An antibody Fv against the metal-binding protein SmbP

A histidine on one helix of SmbP, a metal-binding protein from Nitrospirota, lay where aromatic side chains from both chains of the starting antibody converged. All structures and binding changes described here were predicted by computation, and none was confirmed by measurement.

Target sequence: MRSYTLYILGISFSALLMAEGTQAGPLESTDHPHEESVSAVHEAEHEVDHAWEVYHRAALGGTVASPKLQAKIEEHLHQARTLITQAQEAADQGDTDQVERLVKQVRTHTIHAIEGSKESKQ

Starting design: VH: EVQLVESGGGLVQPGGSLRLSCAASGFTSSLGVVHWVRQAPGKGLEWIGEIFTVTGLTNVHEKFKDRFTISVDKAKNSAYLQMNSLRAEDTAVYYCTRDDWESDSFGALEVWGQGTLVTVSS VL: DIQLTQSPSSLSASVGDRVTITCRASESFYSNNYYNVQWYQQKPGKAPKLLIYATDKLQSGVPSRFSGSGSGTDFTLTISSLQPEDFATYYCQQFFNDLTFGQGTKLEIK

Residues were numbered sequentially along each chain, without an antibody numbering scheme. That histidine was target H112, met by heavy-chain F52 and W101 and light-chain F95. Each mutant was compared with the parent sequence, meaning the best design up to that point.

The first mutant carried heavy-chain S105R, at a CDR-H3 serine that grazed target K72. The predicted effect was much weaker binding, and the edit was dropped. The mutant could not be placed reliably on the target, so its contacts were unknown. A long, positive arginine may have been unwelcome so near a lysine.

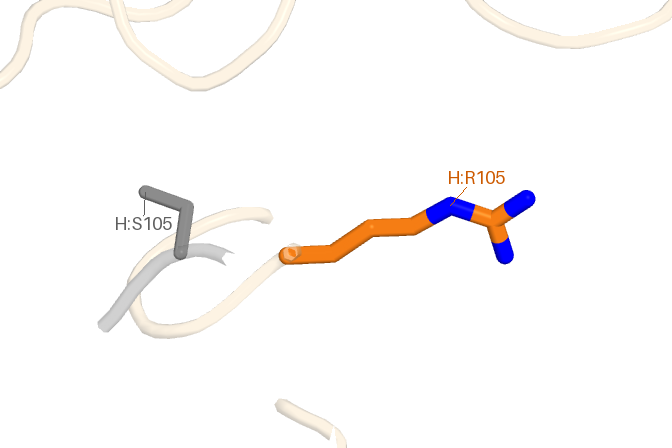
Heavy-chain S105R laid onto the parent pose, with the old side chain gray and the new one orange; target residues, blue in these close-ups, were too distant to draw. Dashes in these pictures mark polar contacts in a single prediction; only those that persist from model to model count as bonds in the text.

Light-chain Y30W replaced a CDR-L1 tyrosine resting against target Q86. In the computational screen, it was predicted to weaken binding and was set aside. No dependable pose emerged. Tryptophan is bulkier and lacks tyrosine's hydroxyl, so it may have fitted this polar surface poorly.

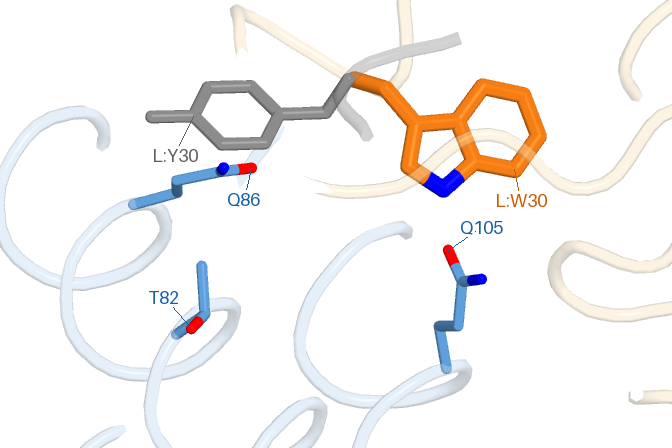
Light-chain Y30W with target T82, Q86 and Q105.

Light-chain E27N/F96S changed a CDR-L1 glutamate that formed a salt bridge with target R101 and a CDR-L3 phenylalanine that lay against target Q105. Against the parent sequence, the predicted advantage went to the mutant, and both edits were carried forward. N27 only brushed R101, while S96 still met Q105 and added a backbone hydrogen bond to target T108. The smaller side chain may have let the loop approach the helix, although this mutant could not separate the two edits.

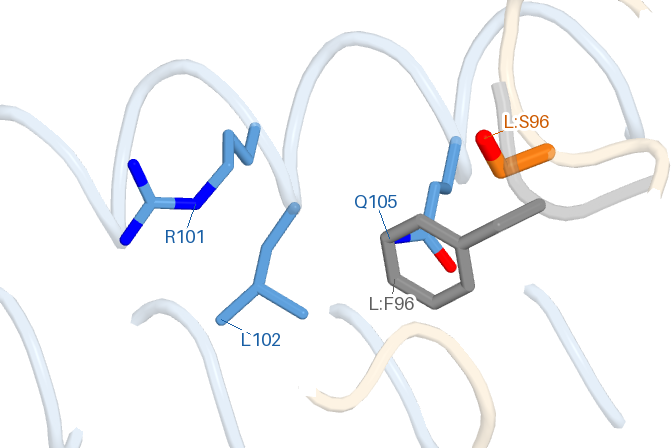
Light-chain F96S with target R101, L102 and Q105.

The next mutant combined heavy-chain F106S with light-chain Y34H. F106 had leaned on target H76 and H109, and Y34 on target E75 and Q79. Once these edits were introduced, the modelled interaction weakened sharply, and neither was kept. The complex had no trustworthy arrangement. Losing the phenylalanine ring beside the histidines was a plausible cause, but Y34H could also have contributed.

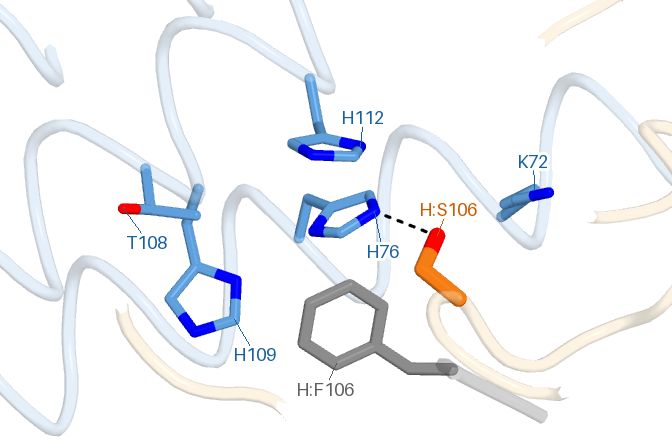
Heavy-chain F106S with target K72, H76, T108, H109 and H112.

Heavy-chain D99F with light-chain S31K replaced an aspartate salt-bridged to target K72 and a serine hydrogen-bonded to target Q79. The pair was predicted to make the antibody a tighter binder, and this mutant became the parent sequence. Neither new side chain held a steady target contact, but the pose shifted. Heavy-chain D104 took over the K72 salt bridge, heavy-chain W101 gained contact with target H112, and light-chain Y35 with target H109. Heavy-chain D100 and S105 lost their backbone hydrogen bonds to K72. The benefit seemed indirect and could not be assigned to either edit.

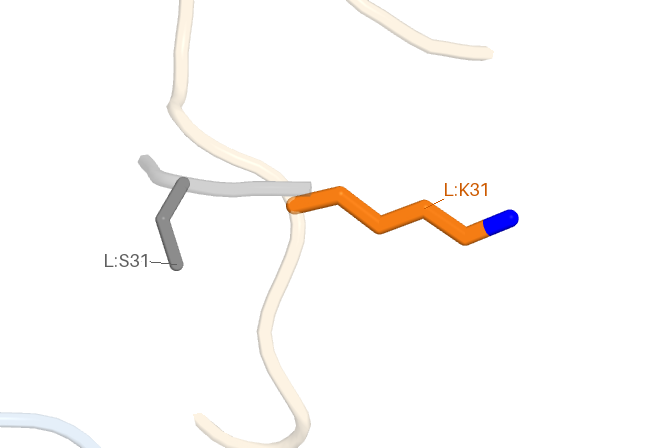
Light-chain S31K, with the old binder laid onto the new pose and no target residue near enough to draw.

Heavy-chain F106Y was paired with light-chain Y35T. F106 now touched target H76 and H112, while Y35 lay against target T108 and H109 and hydrogen-bonded to the latter. The expected effect was far weaker binding, so the parent sequence stayed. The prediction settled on no reliable pose. An added hydroxyl might have crowded the histidines, or threonine might have been too short to replace Y35's contacts.

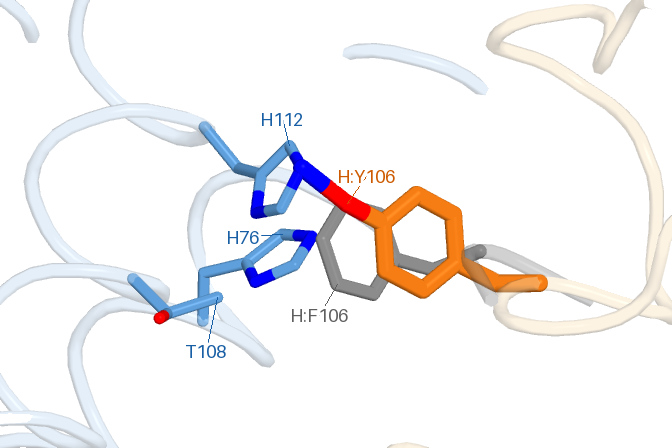
Heavy-chain F106Y with target H76, T108 and H112.

Heavy-chain W101L altered a CDR-H3 tryptophan that spread across target L69, H112, E115, G116 and E119 and hydrogen-bonded to E119. The screen predicted that it would strengthen binding greatly, and it was adopted. Leucine touched only E115, but the pose moved, and the backbone of heavy-chain T53, V54 and T55 gained hydrogen bonds to that glutamate. Heavy-chain E102 lost its backbone bond to target K68, and light-chain N27 and Y35 eased away from target R101 and H109. The large ring had probably kept CDR-H2 from seating around E115, a reminder that a residue with extensive contacts can still be in the way.

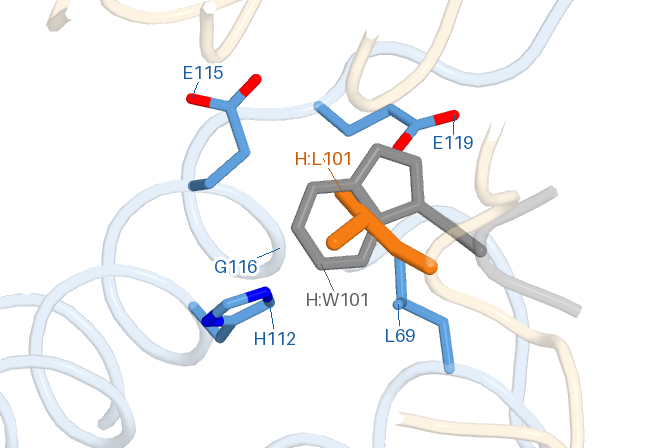
Heavy-chain W101L with target L69, H112, E115, G116 and E119.

Heavy-chain T55E/F99G changed a threonine that hydrogen-bonded to target E115 through both side chain and backbone, and a phenylalanine that by now rested on target H112. In predicted binding, the parent sequence held a large advantage and was retained. E55 kept the backbone bond and formed a salt bridge with target K118, but it brought negative charge close to E115 in place of a hydrogen-bonding hydroxyl. G99 made no lasting contact. Charge repulsion, the lost ring or both could have outweighed the new salt bridge.

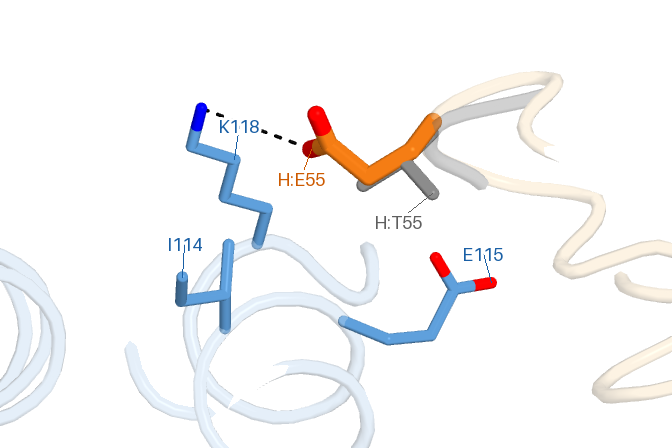
Heavy-chain T55E with target I114, E115 and K118.

Heavy-chain L57Q with light-chain S96D replaced a leucine lying against target I111 and the serine whose backbone bonded to target T108. With these edits, the computed interaction persisted essentially unaltered, and they were not kept. Q57 only skimmed I111, D96 preserved the backbone bond, and light-chain Y34 reached target H109. A bond made by the main chain could evidently survive this change of side chain.

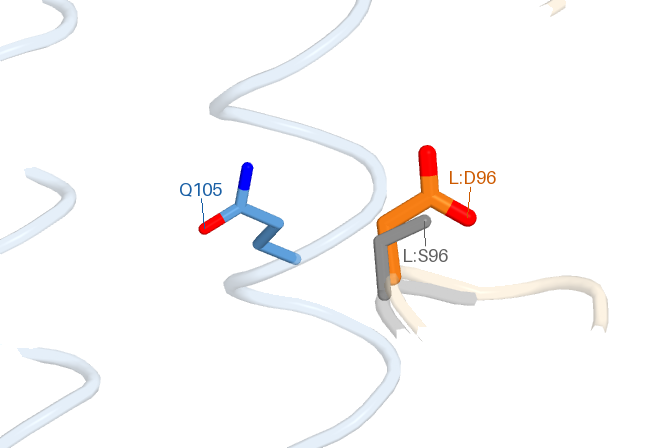
Light-chain S96D with target Q105.

Light-chain F29W/Y30N changed a phenylalanine touching target Q98 and R101 and a tyrosine that no longer had a steady partner. The pair was expected to make the antibody neither a tighter nor a looser binder, leaving the parent sequence in place. W29 grazed target Q105, and N30 stayed unengaged. Gains elsewhere, including a salt bridge from heavy-chain D104 to target K68 and a hydrogen bond from light-chain N32 to target Q79, may have offset the lost contacts.

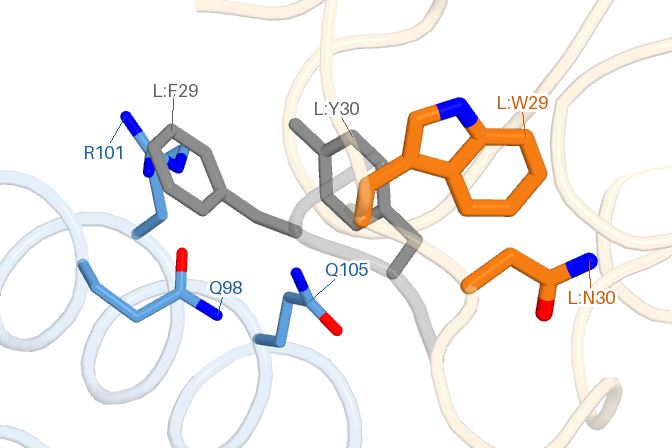
Light-chain F29W/Y30N with target Q98, R101 and Q105.

Light-chain N27E restored the original glutamate where asparagine had only slight contact with target R101. The computed result was binding of about the same strength, so N27 remained. The salt bridge returned and light-chain Y34 met target H109, while heavy-chain L57 lost touch with target I111. This ion pair seemed to be worth little, hinting that F96S had driven the earlier gain, though in a different background.

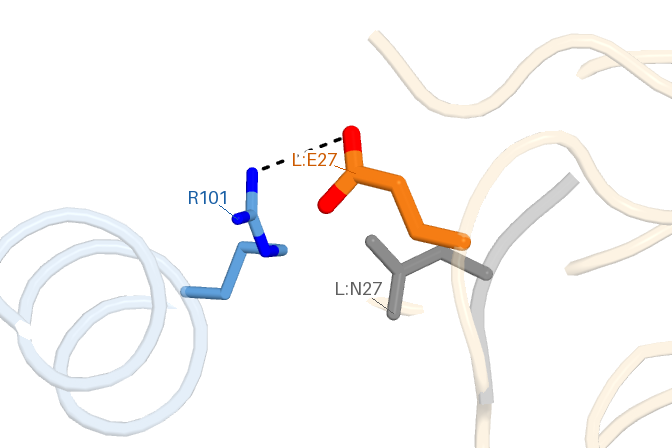
Light-chain N27E with target R101.

Heavy-chain G56W replaced a CDR-H2 glycine with no consistent target contact. It was predicted to leave binding about unchanged and was not taken forward. The tryptophan found no partner either, probably because it faced away from the interface. Light-chain Y30 gained contact with target Q98 and L102, without evident benefit.

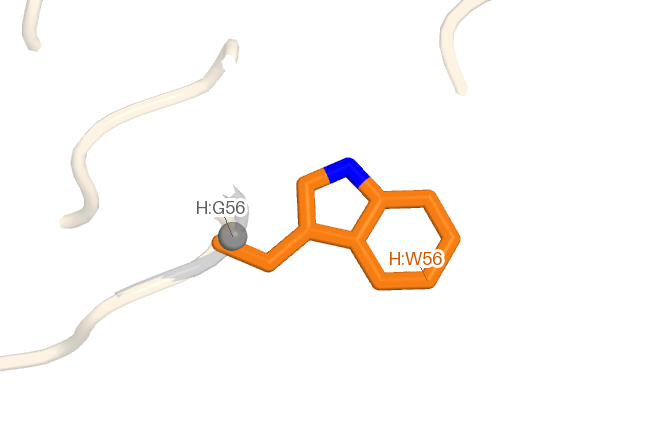
Heavy-chain G56W, with no target residue close enough to draw.

Heavy-chain V54P changed a valine that nestled against target E115, K118 and E119 and bonded to E115 through its backbone. The predicted comparison strongly favored the parent sequence, which stayed. Proline touched the same residues, but the backbone bonds from positions 54 and 53 vanished, as did heavy-chain L101's contact with E115. Proline has no amide hydrogen to donate and restricts the backbone, which probably disrupted the loop's hold on the glutamate.

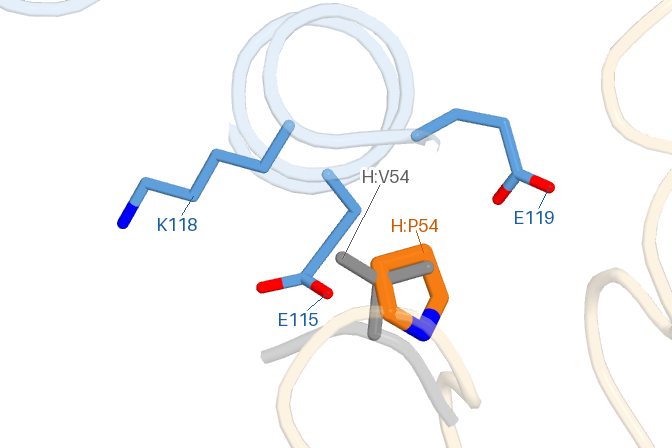
Heavy-chain V54P with target E115, K118 and E119.

Light-chain N27S/N32Y replaced asparagines at the fringe of the interface, N27 near target R101 and N32 near target L83 and Q86. After these edits, the modelled interaction remained much as before, and neither was retained. S27 settled against R101 and Y32 against Q86, but closer contact with these polar side chains apparently added little.

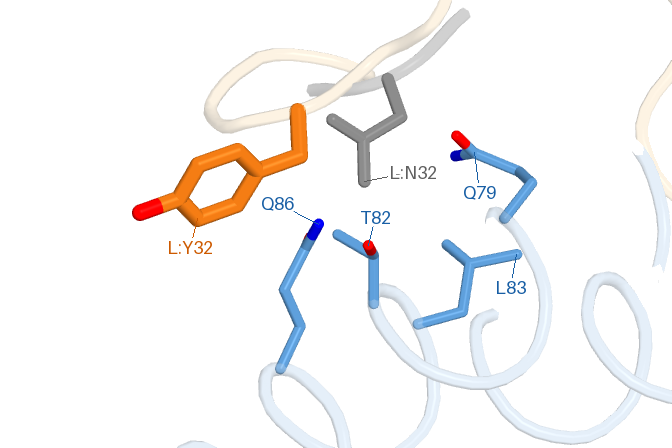
Light-chain N27S/N32Y with target Q79, T82, L83 and Q86.

The best design overall was the mutant that introduced W101L. It carried heavy-chain D99F/W101L and light-chain E27N/S31K/F96S, and was predicted to bind far better than the starting design, with a confidently modelled interface.

Final design: VH: EVQLVESGGGLVQPGGSLRLSCAASGFTSSLGVVHWVRQAPGKGLEWIGEIFTVTGLTNVHEKFKDRFTISVDKAKNSAYLQMNSLRAEDTAVYYCTRFDLESDSFGALEVWGQGTLVTVSS VL: DIQLTQSPSSLSASVGDRVTITCRASNSFYKNNYYNVQWYQQKPGKAPKLLIYATDKLQSGVPSRFSGSGSGTDFTLTISSLQPEDFATYYCQQFSNDLTFGQGTKLEIK

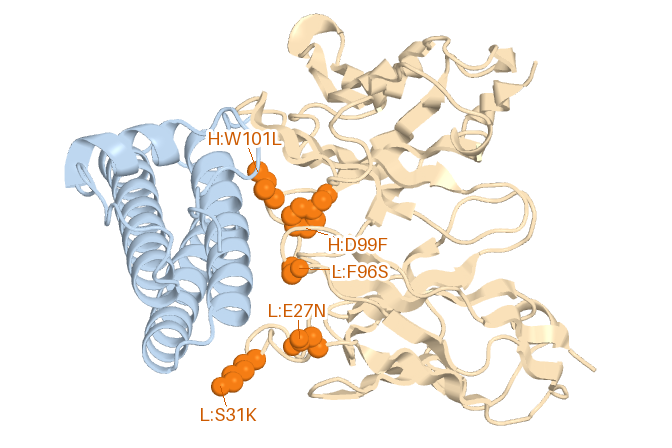
The final complex, with the target pale blue, the binder pale orange and the side chains that differ from the start as orange spheres.

Above all, the predictions favored a binder that cradled target E115. That called for an intact backbone at heavy-chain 53 to 55, with valine rather than proline at 54, and leucine rather than tryptophan at 101. Threonine at 55 supplied a hydroxyl, whereas a negative charge there looked risky. Around target H112 and its neighbors, the favored design placed phenylalanines at heavy-chain 52, 99 and 106 and light-chain 95, although none was tested alone. Serine or aspartate at light-chain 96 allowed a backbone bond to target T108, and target K72 was paired with acidic heavy-chain D104. Arginine at heavy-chain 105 and tryptophan at light-chain 30 were disfavored in the starting background, while a salt bridge to target R101 and extra bulk at heavy-chain 56 brought no predicted gain.